Q: The target is Protein GVQW3-like, from Ecdysozoa: MDKIEHRAVIKYLNLKGLTPKAIHEDMSATLGESAPSYATVKNWVAEFKRGRETIQDEARSGRPSTAPLINSKKKL

The starting nanobody is: QVQLQESGGGLVQPGGSLRLSCAASGRTSIVLSIGWFRQAPGKGREFVASIFLPLGRADYTDSVKGRFTISRDNAKNTMYLQMNNLKPEDTATYYCARSTGLRSRLSESSVDHWGQGTQVTVSS

Where do they meet?

A: On a mostly helical patch. The binder's CDR1 loop lies against target Tyr12, Leu13 and Leu18. CDR2 covers target Ala8, Val9 and Tyr12, and its Arg57 forms a salt bridge with target Glu5. CDR3 reaches the area around target Met27 and Thr30. Numbering is sequential along each chain, not an antibody scheme. All structures and outcomes here are computed rather than measured.

Q: Each trial mutates the parent, the best binder so far. What does L106S do?

A: Predicted binding hardly changes. Neither side chain at this CDR3 position holds a target contact, although binder Leu102 stops packing against target Val9. The parent stays.

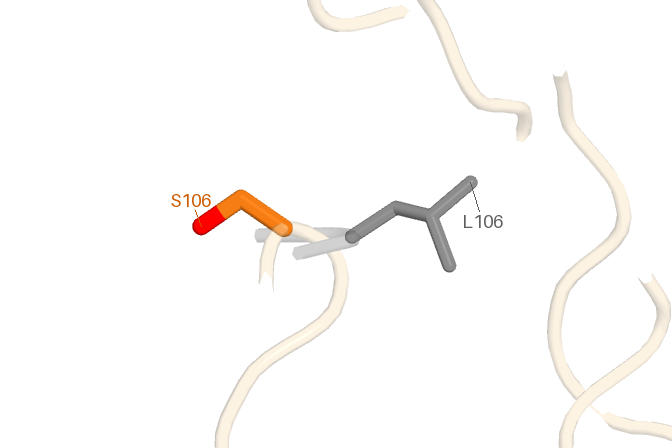
L106S, with the old side chain gray and the new orange; target residues, otherwise blue, are too distant to appear. These views use one predicted model apiece and draw its polar contacts as dashes; the text counts only contacts that most of the models share.

Q: And I30K+L53N+L102I?

A: A predicted loss, with no reliable pose. In the parent, Ile30 rests on target Leu13 and Leu18, and Leu53 on target Tyr12. Charged or polar replacements may suit those greasy surfaces poorly, but no single mutation can be blamed.

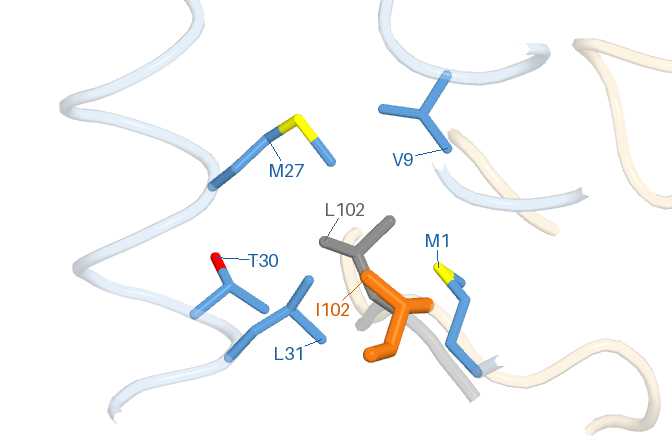
L102I on the parent's pose, near target Val9, Met27 and Leu31.

Q: What about G56S?

A: The prediction is essentially level. Neither glycine nor serine at this CDR2 position engages the target. Binder Ile30 picks up target Tyr12 without evident benefit, and the mutation is dropped.

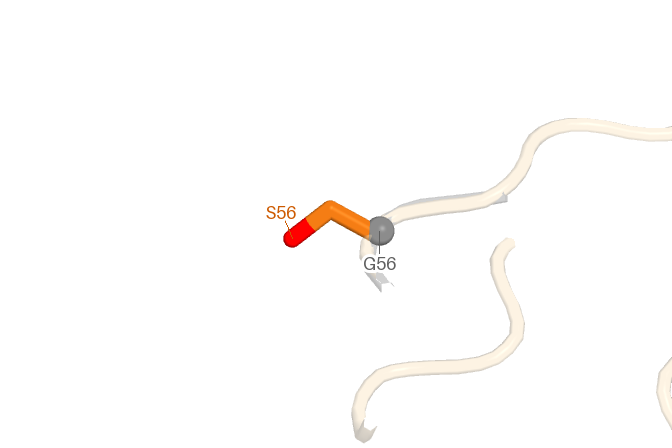
G56S, with the parent laid onto the new pose and no target residue in range.

Q: How does I30S+L102F+S104I fare?

A: It gives a predicted loss. The binder gives up hydrophobic Ile30, while CDR3 grows bulkier at Leu102 and at Ser104, which grazes target Glu5. Crowding is plausible, but the pose is too uncertain to tell.

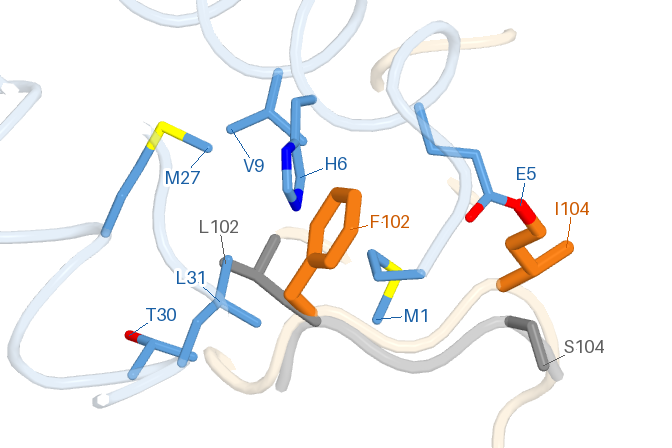
L102F+S104I beside target Met1, Glu5, Val9 and Met27.

Q: What happens with F52N+L55F+L102W?

A: Again a predicted loss, without a dependable pose. The binder loses a ring near target Met1 and Val9 and gains rings where leucines meet target Ala8 and Met27. Any of these could spoil the fit.

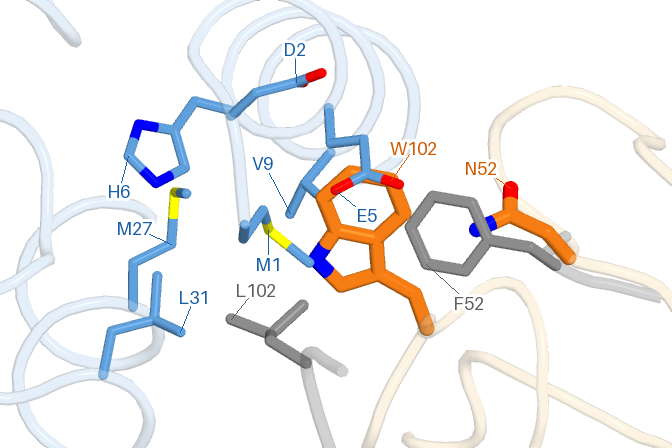
F52N+L102W on the parent's pose, near target Met1, Val9 and Met27.

Q: And T100I+L102I+S104G?

A: No appreciable predicted change, so the parent remains. Binder Ile102 keeps leucine's contacts with target Met1, Val9, Thr30 and Leu31, losing Met27. Binder Ile100 only brushes target Thr30, as threonine does, and Gly104 gives up a faint touch on target Glu5. Similar packing seems to give a similar result.

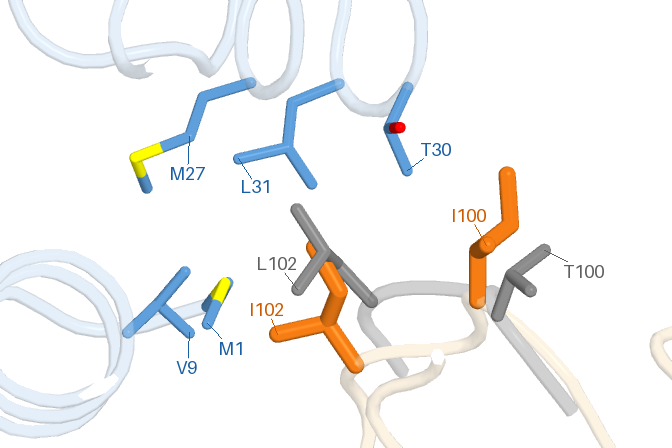
T100I+L102I beside target Val9, Met27 and Thr30.

Q: What does I30R+L55V+L102Q do?

A: The result is a predicted loss, and the binder cannot be placed confidently. Two of its hydrophobic contact residues become charged or polar, and Leu55, against target Ala8, shortens. Reduced packing is a possible cause.

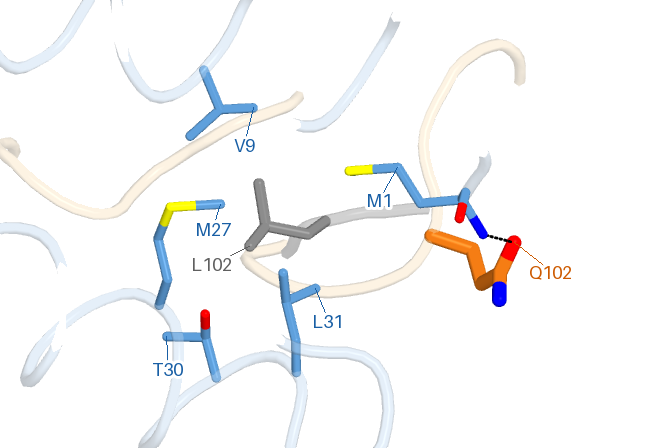
L102Q beside target Val9, Met27 and Leu31.

Q: What about P54K?

A: A large predicted loss. In CDR2, Pro54 nestles against target Ala8, Val9 and Tyr12, along one helix face. Lysine yields no trustworthy pose, probably because a long, charged chain replaces a compact ring that also restrains the loop.

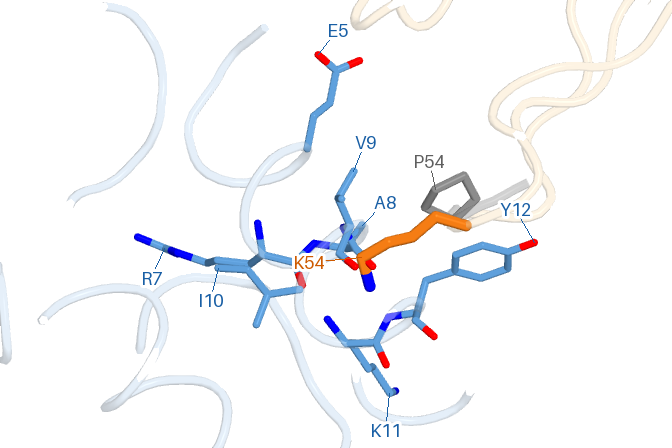
P54K on the parent's pose, facing target Ala8, Val9 and Tyr12.

Q: And P54Y?

A: This is a predicted loss too, though milder. Tyrosine offers a broad packing surface, yet no convincing pose emerges. With the lysine result, this suggests that the spot favors proline's small size or rigidity.

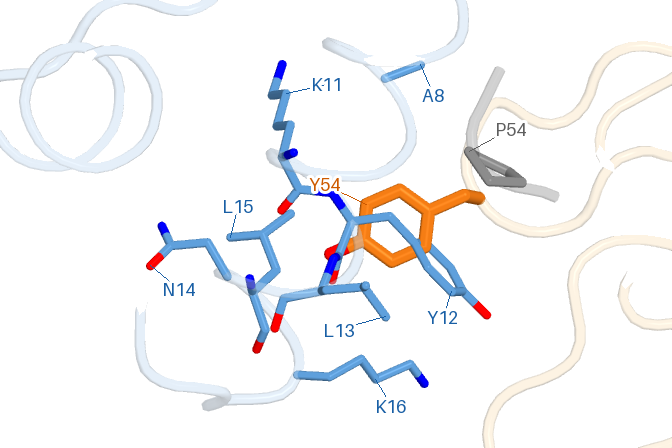
P54Y on the parent's pose, near target Ala8, Tyr12 and Lys16.

Q: How does L53I+L55Q+G101A turn out?

A: As a predicted loss, with uncertain placement. Binder Leu53 and Leu55 cover target Tyr12 and Ala8, so altered branching and added polarity may loosen CDR2. Binder Gly101 has no stable contact, but alanine could restrict its loop.

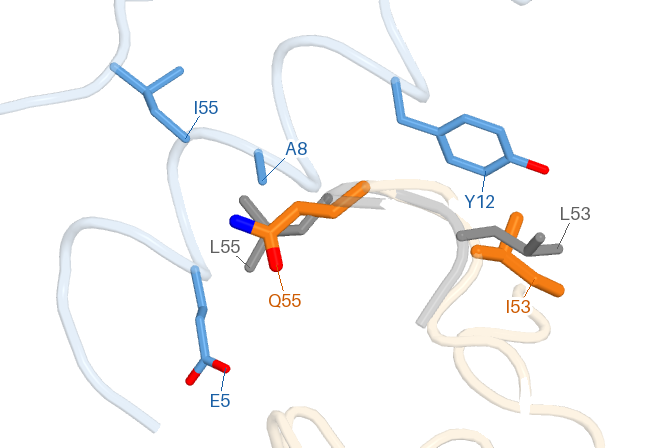
L53I+L55Q beside target Glu5, Ala8 and Tyr12.

Q: What about P54H+G101P+S104D?

A: It brings a large predicted loss and no reliable pose. Losing binder Pro54 fits the earlier results, though stiffening CDR3 or placing an acid near target Glu5 could also contribute.

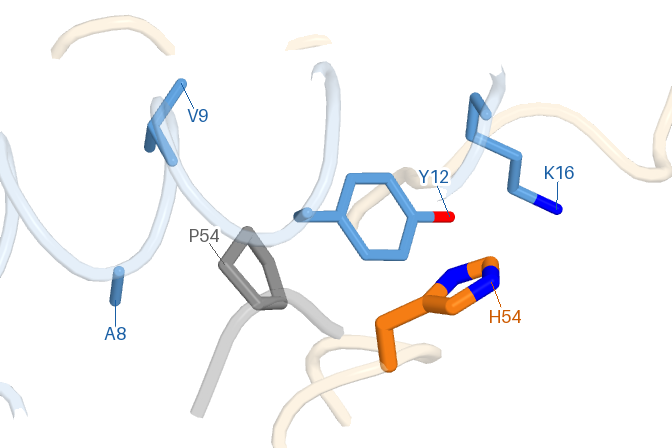
P54H on the parent's pose, near target Ala8, Val9 and Tyr12.

Q: And L102S?

A: A large predicted gain, making this the new parent. Binder Leu102 packs against target Met1, Val9, Met27, Thr30 and Leu31. Serine keeps only the Met27 and Thr30 packing, but adds a hydrogen bond to target Asp26 and backbone hydrogen bonds with Asp26 and Thr30. Binder Phe52 also settles against target Val9, and binder Arg103 against target Thr30. The small side chain probably lets the loop approach closely enough to trade greasy contact for well-aligned polar bonds.

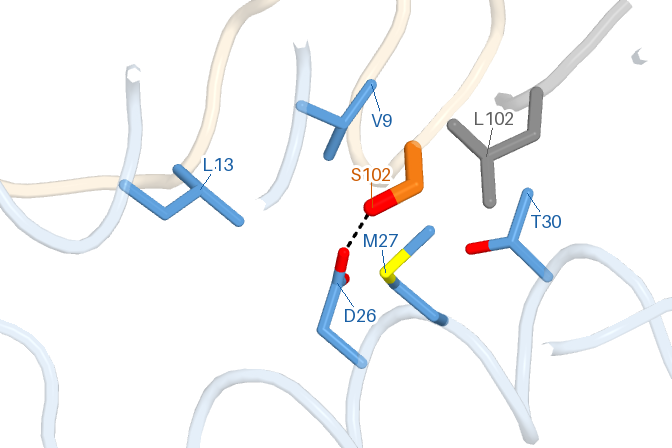
L102S, with the earlier binder laid onto the new pose, near target Asp26, Met27 and Thr30.

Q: What does I30T+V31I+S102F do to that parent?

A: It causes a large predicted loss, leaving the pose unresolved. Phenylalanine lacks serine's hydroxyl for bonding to target Asp26, a plausible cause, but the CDR1 mutations near target Tyr12 and Leu13 may share responsibility.

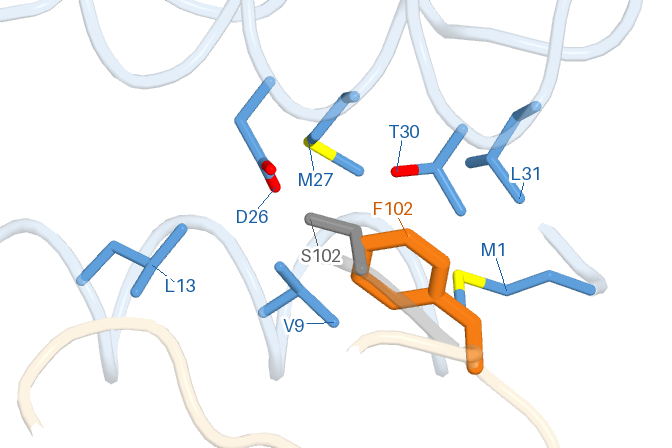
S102F on the parent's pose, near target Asp26, Met27 and Thr30.

Q: And I30T+T100S+E108L?

A: Another large predicted loss. Binder Thr30 keeps isoleucine's packing against target Leu13 but loses Leu18 and Asp26, and binder Phe52 leaves target Glu5. In CDR3, Ser100 merely grazes target Thr30, and position 108 has no lasting contact before or after. These modest shifts do not clearly explain such a drop.

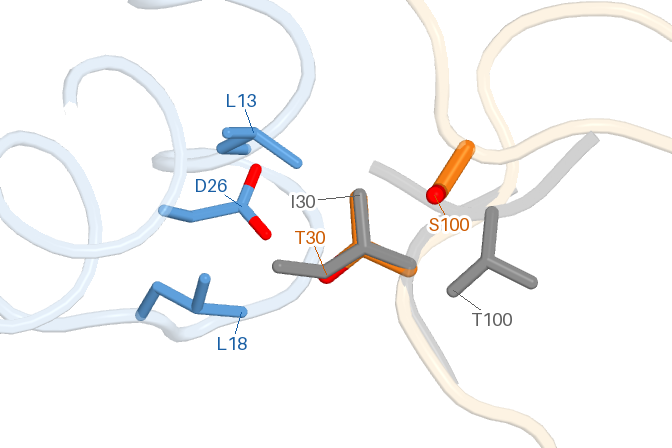
I30T+T100S, with target Leu13, Leu18 and Asp26.

Q: What about I30T+S33N+T100S?

A: A predicted gain, and all three mutations carry forward. Binder Thr30 only skims target Leu13, Leu18 and Asp26, binder Phe52 again leaves target Glu5, and positions 33 and 100 hold no contact before or after. The contacts therefore do not explain the gain. This differs from the previous trial only in having S33N instead of E108L, so residues outside the interface appear to matter, perhaps through loop shape.

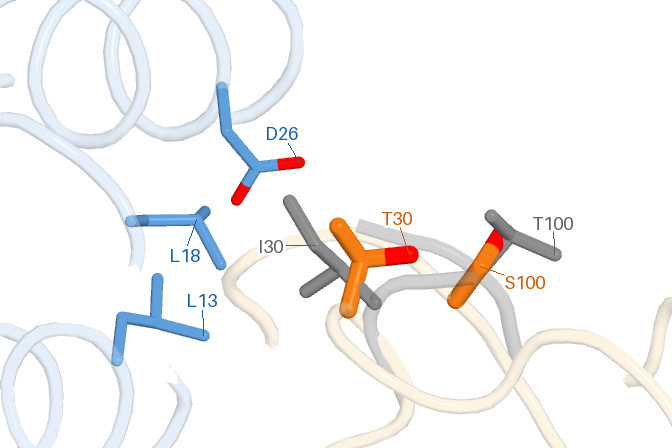
I30T+T100S, with target Leu13, Leu18 and Asp26.

Q: How does F52I fare?

A: The predicted loss is large. Binder Phe52 leans on target Val9, and isoleucine gives no dependable pose. Both are hydrophobic, so the ring's reach or flat shape is probably what counts.

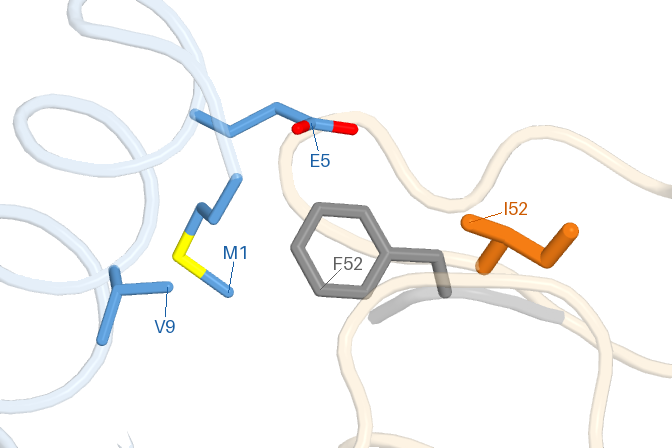
F52I on the parent's pose, near target Met1, Glu5 and Val9.

Q: And S102F alone?

A: A large predicted loss. Phenylalanine packs broadly against target Val9, Leu13, Asp26, Met27, Thr30 and Leu31. Binder Val31 gains a backbone hydrogen bond with target Tyr12, and binder Phe52 reaches target Met1. However, the hydrogen bonds at position 102 disappear, and binder Arg103 leaves target Thr30. Extra packing apparently cannot replace serine's close polar fit.

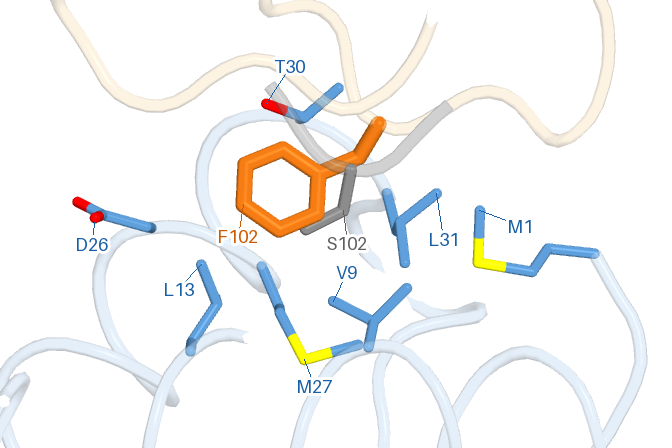
S102F among target Val9, Leu13, Asp26, Met27 and Thr30.

Q: What happens with L55S+G101R+S104T?

A: It produces a large predicted loss, with no clear placement. Serine may forfeit binder Leu55's packing against target Ala8, and arginine may crowd CDR3 where Gly101 skims target Asp26 and Thr30. Threonine adds a branch near target Met1 and Glu5. Their effects cannot be separated.

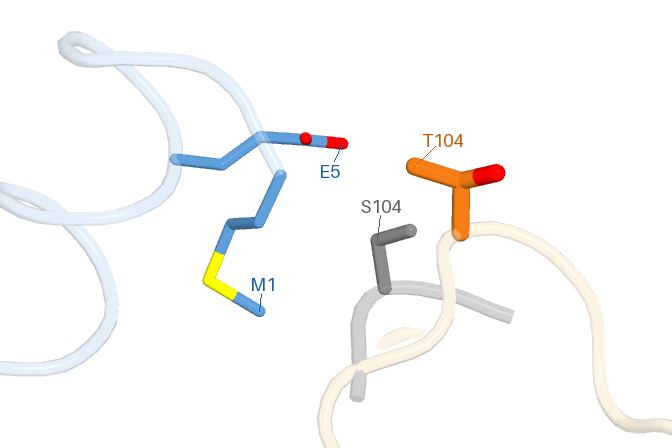
S104T on the parent's pose, near target Met1 and Glu5.

Q: Which design comes out best?

A: The one carrying I30T+S33N+T100S+L102S, a large predicted gain over the start, with moderate confidence in its modelled interface: QVQLQESGGGLVQPGGSLRLSCAASGRTSTVLNIGWFRQAPGKGREFVASIFLPLGRADYTDSVKGRFTISRDNAKNTMYLQMNNLKPEDTATYYCARSSGSRSRLSESSVDHWGQGTQVTVSS

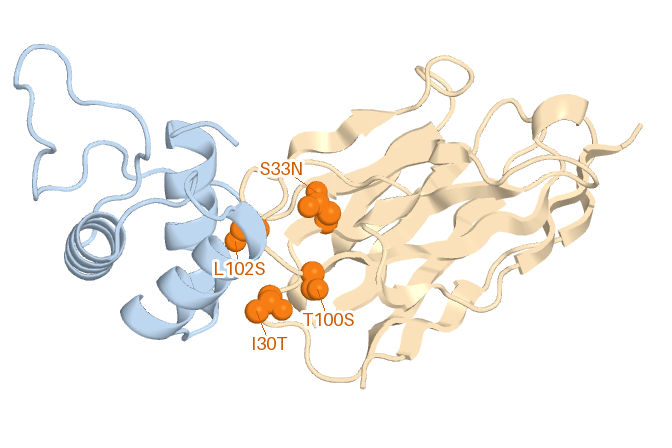
The final complex, target pale blue and binder pale orange, with mutated side chains as orange spheres.

Q: What does this target want from a binder?

A: The predictions favor hydrophobic cover over target Ala8, Val9 and Tyr12, supplied by binder Leu32, Phe52, Leu53, Pro54 and Leu55. Single mutations support an aromatic ring at 52 and compact proline at 54; the leucines are not tested alone. Binder Arg57 pairs with target Glu5, while framework Arg72 sits near target Lys16, a possible repulsion left untested.

In CDR3, they favor small, polar Ser102, hydrogen bonding with target Asp26 and Thr30, with binder Arg103 packed alongside. They disfavor phenylalanine at 102, large replacements for Pro54 and losing the Phe52 ring. Extra contact is best avoided when it costs those hydrogen bonds.